The target was a DUF7582 domain-containing protein from Fusarium, possibly just one domain of it: MIAKSEDLKAITPLKLVSSGGFVAVDMLGTRETTTQIDFIFNPDSPDPAKFRRELYRAMAHVARSHNISRGWMRNIESFIQGGDNEKQRLVRDSISQDIALWRGANLTVYAVEWHWALAQKLKMMEDRREADTRDAVAILSELYMICQGPIPRNIIQSWDNLVQKPIKDSAIDVLAAAFLARYGYVGVDRG

The starting design was a 64-residue minibinder: MIRLFLYALYYLFYGDDDDDDDPDAIEARALRYYAPLRRERSSPRYRRYRRRRYGRWFFRRYLS

Predicted structure:
């Protein structure tokens, strides 16, 4: 049965961006399971309203057939600081990062851009959860490998504009200490 | 929840109200393309590709 797939194939290829637990389990390896899938729609899709409707119908079908909360997938566009331009930029940058979490014939799911992901984790570390610190250390390790060296503190602090609250010096200190303890070398440059 | 998400993505294009495919078979098909991506992302070749493609962008944006 493929009748509805013909409607969607007319607007392919489709792209999604995912953050949070999917990335933590699949790419970072810092968590064994996740209870929620976070995603962002691509605003540059040919027919975004149709893709939205069909995705939400699939989400509802799975929730019903598996007797789980209808909120098991969460649109996190409201977490993106700034307007539609910032959403477009984040999605384009995430696609350019080119880390596919899943690639089907008609749809690819990309991991969110690392610096946005790290900024979000630095905010979440205010709740003092060890898992958020481990996630942040793993993301910093990805950036370290990309940049071939430690990331300057002042660059990390410039990411305040990506989050709703200022990034505290104490959060960066926790990240820096945890990275050093984990790997034995410096991940955050004092700048 | 990742397996359910992959199932939902596959269902999006191939499912219908009659469920003429076994749900476990649908999940298995969606997962078939998952393990190769994880192995590819772990390889030194992929890491070099990412440094060239993304590192230049990141440097221009934040380190120059």

The site spanned helices, strands and loops of the target. It mixed greasy side chains, such as F22, W72, W102 and I146, with charged ones, such as D26, D93, D98 and E142. All structures and binding effects described here were computed, not measured in a laboratory.

Each trial made substitutions in the reference, meaning the best design so far, and was compared with it. The first reference was the starting design, which could not be placed reliably on the target, so its contacts were unknown.

Trial 1 made Y54→L/L63→Y, in the binder's third helix and its tail. What this pair did, basically, was leave predicted binding as it was, so it was not kept. L54 lay against the target's Q97 and I146, and Y63 against P152 and I155, but these contacts brought no clear advantage.

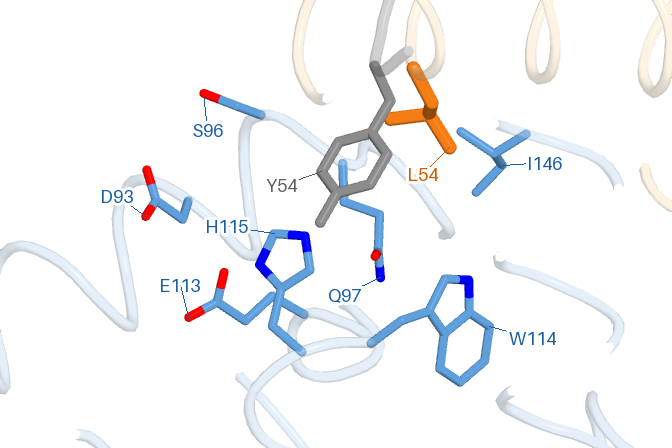
Y54→L near the target's Q97 and I146, with the old side chain in gray, the new one in orange and target residues in blue, as in all the close-ups. These views use one predicted model apiece and draw its polar contacts as dashes; the discussion ignores those that don't recur across predictions.

Trial 2 tried D16→A/Y46→F, removing a loop charge and a hydroxyl on the third helix. The modelled interaction was essentially undisturbed, and the reference stayed. The binder's position remained uncertain.

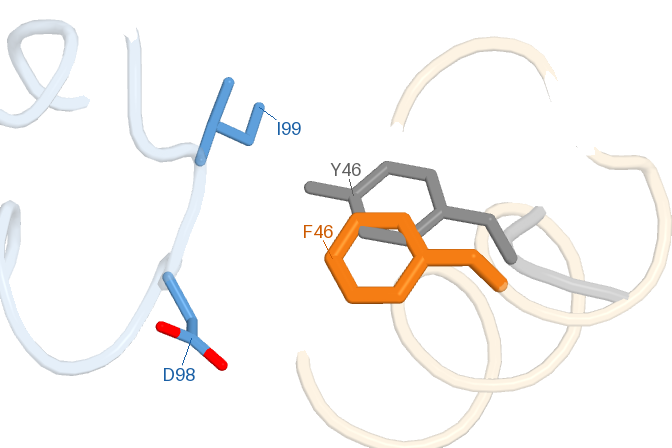
Y46→F with the target's D98 and I99.

Trial 3 made M1→H/L37→S, putting polar residues at the N-terminus and in the second helix. Once these were made, the predicted interaction was undermined, and they were dropped. No dependable contacts were available to explain why.

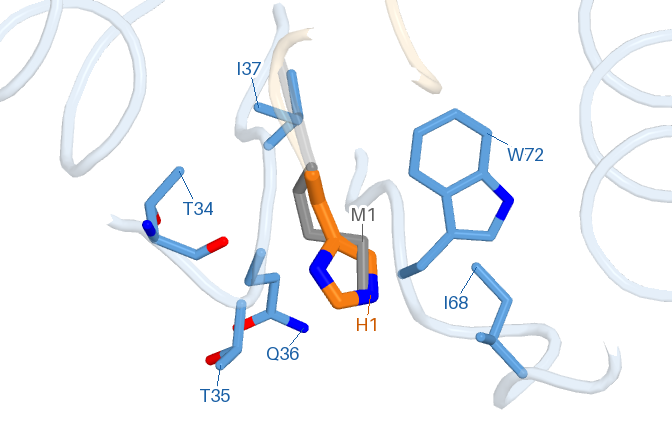
M1→H with the target's T34, I37, I68 and W72.

Trial 4 combined L4→T/Y14→F in the first helix with R50→L in the third. Predicted binding came out about the same, again with no settled placement, and none was kept.

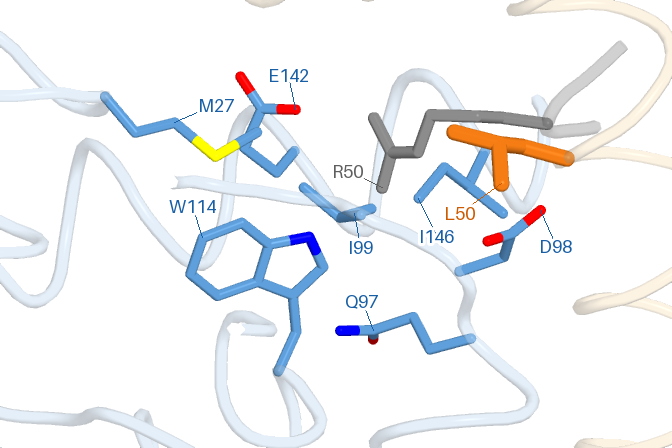
R50→L with the target's D98, I99 and E142.

Trial 5 made L4→F/L6→A, enlarging one side chain on the first helix and trimming another. Due to this pair, the computed interaction was weakened, and the reference stayed. The model was too uncertain to suggest a cause.

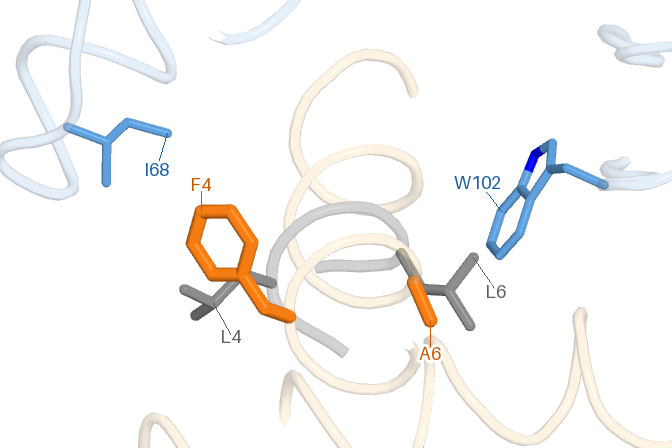
L4→F/L6→A near the target's I68 and W102, with the old binder overlaid on the new pose.

Trial 6 shrank two other residues of the first helix, with L12→A/Y14→N. Once they were in, the predicted interaction was strengthened, and this became the reference. The binder now had a credible position, with A12 grazing the target's E54 and A58, and N14 brushing W102 and G104 to N106. Such light contacts hardly explained the gain, but shedding bulk may have let the helix settle.

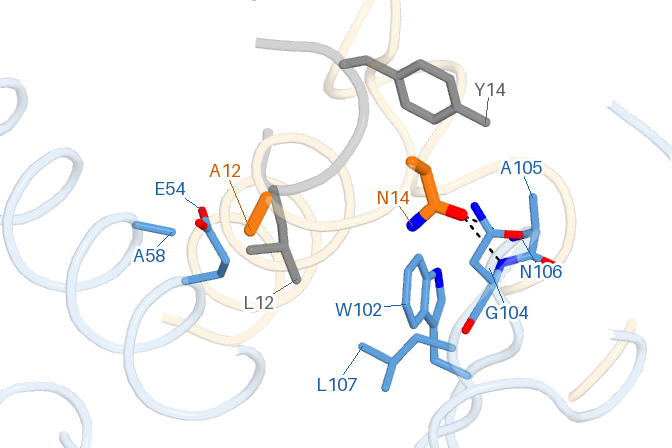
L12→A/Y14→N with the target's E54, A58, W102 and N106.

Trial 7 tried R32→Q/R61→N. R32 had no lasting contact, while R61 formed a salt bridge with the target's D93 and lay against the like-charged R89. What the pair did was leave predicted binding about level, so it was set aside. Q32 also stayed clear, N61 only skimmed R89, and the binder's R41 lost touch with the target's M27. Losing an attraction and a repulsion together may have evened out.

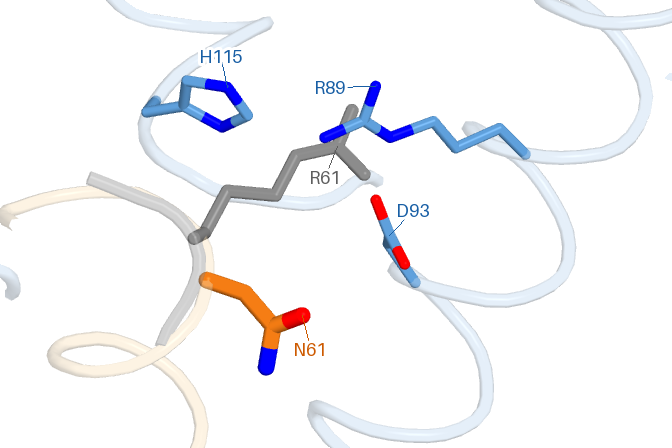
R61→N with the target's R89 and D93.

Trial 8 made A30→L/W57→R. The backbone of A30, in the second helix, hydrogen-bonded to the target's W102, and W57, in the third, rested on D93 and E113. Due to these substitutions, the modelled interaction was undermined, and they were discarded. The placement became uncertain. Arginine might seem a natural partner for two acids, but the broad tryptophan ring may have mattered more.

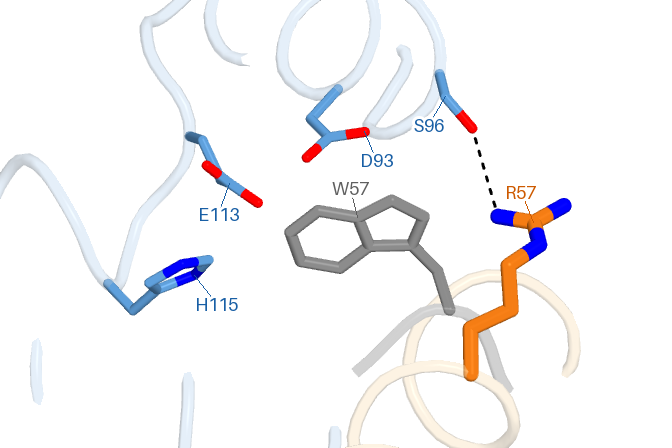
W57→R with the target's D93, E113 and H115.

Trial 9 made R38→L/R50→I. R38 formed a salt bridge with the target's D26, and R50 formed one with E142 while leaning on I99. Once both were replaced, predicted binding was far weaker, and the reference stayed. The binder lost its defined position, plausibly because hydrocarbon side chains could not pair with either acid.

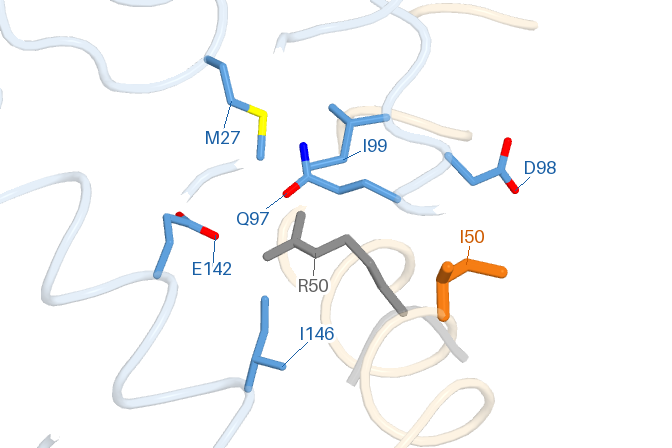
R50→I near the target's I99 and E142, with the variant overlaid on the earlier design's pose.

Trial 10 tried Y11→N/Y46→A. Y11 lay against the target's H61, and Y46 hydrogen-bonded to the backbone of D98. What this did, basically, was cut predicted binding sharply, and it was rejected. No reliable pose remained. Each of two helices had given up an aromatic ring, and either loss could have been responsible.

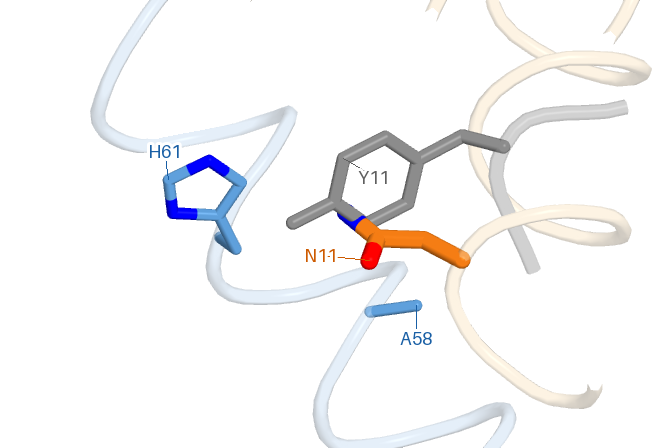
Y11→N with the target's A58 and H61.

Trial 11 made Y46→G/R51→F/F58→L, all in the third helix. Besides Y46's bond to the target's D98, this involved R51, which touched I146 and Q148, and F58, which sat against C147 and W159. Due to the trio, the computed interaction was badly undermined, and the reference stayed. The pose was again uncertain. Glycine tends to loosen a helix, and leucine may have underfilled the space around F58.

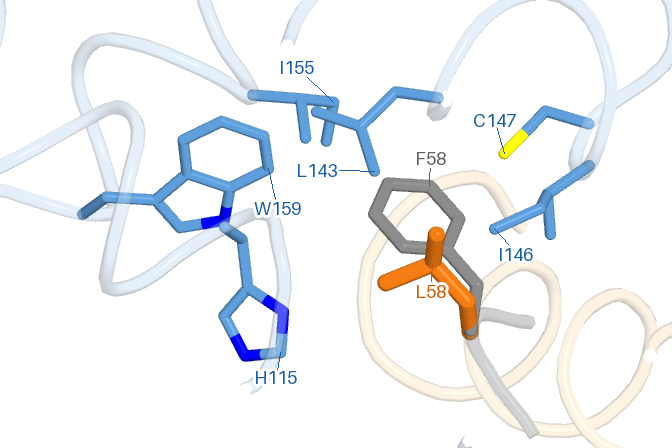
F58→L with the target's L143, C147 and W159.

Trial 12 made L37→Q/R51→Y. L37 rested on the target's A100, W102 and R103, and R51 on I146 and Q148. Once these were made, the predicted interaction was strengthened, and both were carried forward. The binder shifted, and Q37 formed a backbone-to-backbone hydrogen bond with the target's R103. Y51 nestled among I99, M145 and I146 and hydrogen-bonded to W114 and E142. Tyrosine seemed suited to this greasy spot with polar partners, offering a hydroxyl that phenylalanine had lacked, though neither substitution was tested alone.

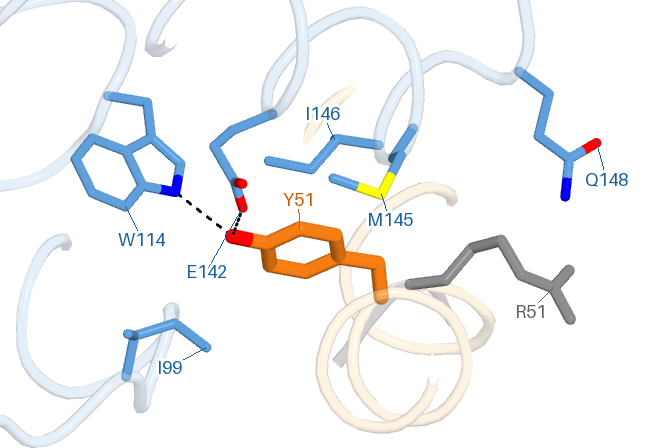
R51→Y with the target's I99, W114, E142, M145 and I146.

Trial 13 tried A8→V/Y54→N. A8 touched the target's W72, and Y54 lay across S96, Q97 and I146. What the pair did was reduce predicted binding greatly, so it was dropped. The binder could no longer be placed with confidence. Asparagine probably could not cover the surface that the tyrosine had, though the valine's part could not be separated here.

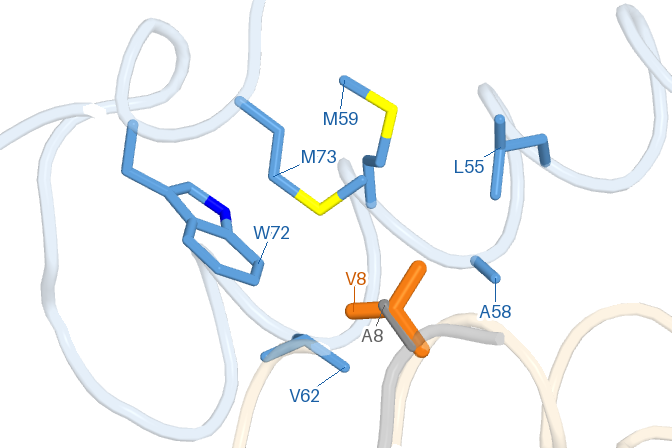
A8→V with the target's A58, V62 and W72.

Trial 14 made E40→M/Y54→A/R61→S. E40 and R61 formed salt bridges with the target's R103 and D93, and Y54 still covered S96, Q97 and I146. Due to these substitutions, the modelled interaction was severely weakened and the pose became unreliable, so none was kept. R61 had been replaced harmlessly in trial 7, which pointed toward E40 or, once more, a small residue at position 54.

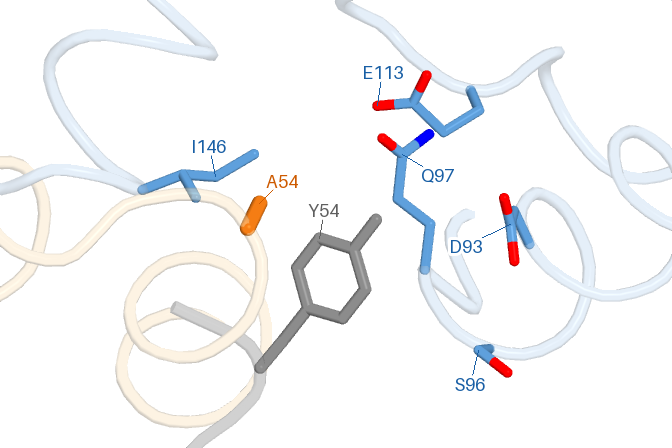
Y54→A near the target's S96, Q97 and I146, with the variant overlaid on the earlier design's pose.

Trial 15 made L9→W/G55→V. L9 fitted against the target's L16 and L107, and G55 just reached I146. Once both were enlarged, predicted binding fell steeply, and the reference stayed. No clear placement survived, perhaps because one or both positions had no room to spare.

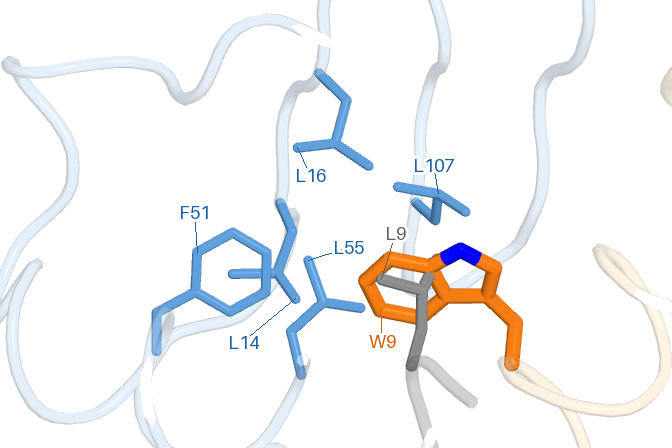
L9→W with the target's L14, L16 and L107.

Trial 16 tried A8→V/R50→K/F59→R. A8 touched the target's W72, R50 now formed a salt bridge with D98, and F59 had no consistent partner. What these did, basically, was boost predicted binding, and they joined the reference. V8 reached the target's A58, M59, V62 and M73 as well as W72, apparently filling a hydrophobic hollow. K50 kept the salt bridge and added a hydrogen bond to D98's backbone, despite sitting near the positive R103. R59 hydrogen-bonded to the backbone of I146 and lay along C147 and Q148. Any of them could have helped, and valine's presence here made Y54→N the likelier culprit in trial 13.

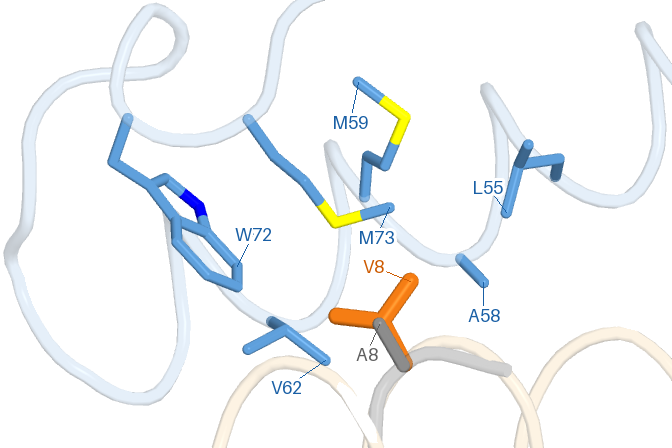
A8→V with the target's A58, M59, V62, W72 and M73.

Trial 17 made A30→L/Y33→K in the second helix. A30 by now had no steady contact, while Y33 touched the target's N106 and bonded to it through the backbone. Due to this pair, the computed interaction was reinforced, and it became the reference. L30 and K33 both settled against the target's W102, whose flat ring likely suited leucine and the hydrocarbon stem of lysine. The first helix also traded contacts, with I2 moving from W102 to V25 and F5 regaining F22. The result cast more suspicion on W57→R in trial 8, although the surrounding sequence had changed.

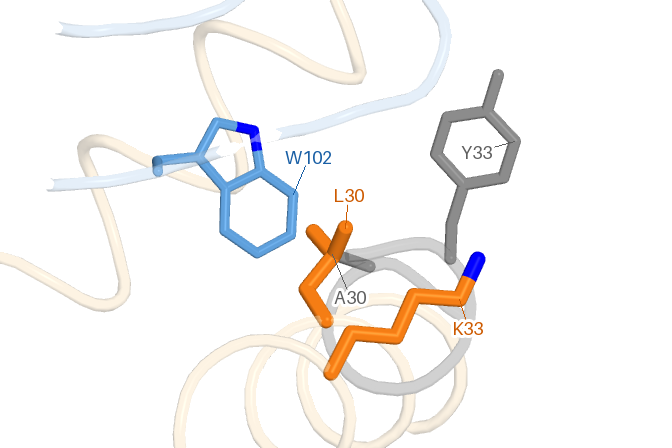
A30→L/Y33→K with the target's W102, the old binder overlaid on the new pose.

Trial 18 made V8→A/E27→I/F58→Q. V8 filled the hollow beside the target's W72, E27 brushed H66, and F58 sat among H115, L143, I146, C147 and W159. Once these were made, the predicted interaction was heavily undermined, and they were rejected. The pose became uncertain. Earlier references had held their place with A8, so putting polar glutamine in F58's greasy pocket was the leading suspect.

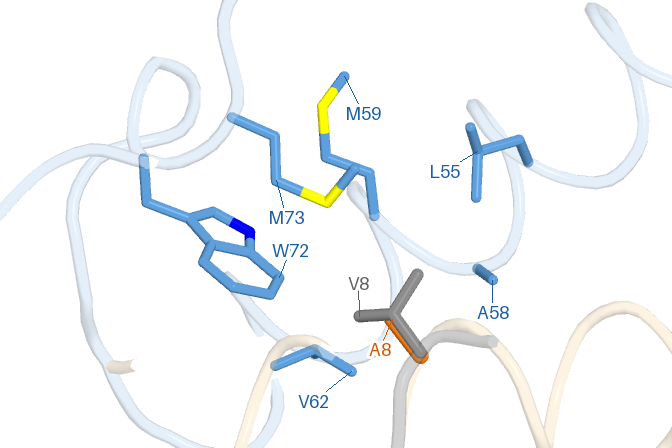
V8→A with the target's A58, M59, V62, W72 and M73.

The best design was therefore the one from trial 17, with a confidently modelled interface and far better predicted binding than the start. It carried A8→V/L12→A/Y14→N/A30→L/Y33→K/L37→Q/R50→K/R51→Y/F59→R.

Its sequence was: MIRLFLYVLYYAFNGDDDDDDDPDAIEARLLRKYAPQRRERSSPRYRRYKYRRYGRWFRRRYLS

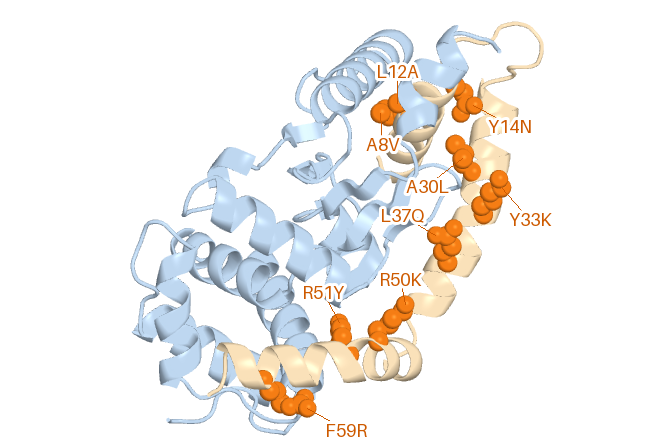
The whole final complex, with the target in pale blue, the binder in pale orange and side chains that differ from the start as orange spheres.

What the predictions favored for this target was a binder gripping with all three helices, though most evidence came from grouped substitutions. On the first helix, they favored well-fitted hydrophobic residues: F5 against the target's F22 and W72, V8 in the hollow by M59 and V62, L9 against L107 and Y11 against H61, with smaller residues at binder positions 12 and 14. On the second, they favored L30 and K33 over the target's W102, Q37 beside R103, and R38 and R41 paired with D26.

On the third helix, they favored positive charges at binder positions 47 and 50, facing the target's E142 and D98, and an arginine at 59 reaching the backbone of I146. Aromatic residues did much of the rest: Y51 bonding to the target's W114 and E142, Y54 covering Q97 and I146, W57 over D93, and F58 in the pocket by L143 and W159. The changes to avoid, by these predictions, were shrinking those rings or swapping them for polar side chains, replacing the salt-bridging residues at binder positions 38 and 50 with greasy ones, and adding bulk at positions 9 and 55.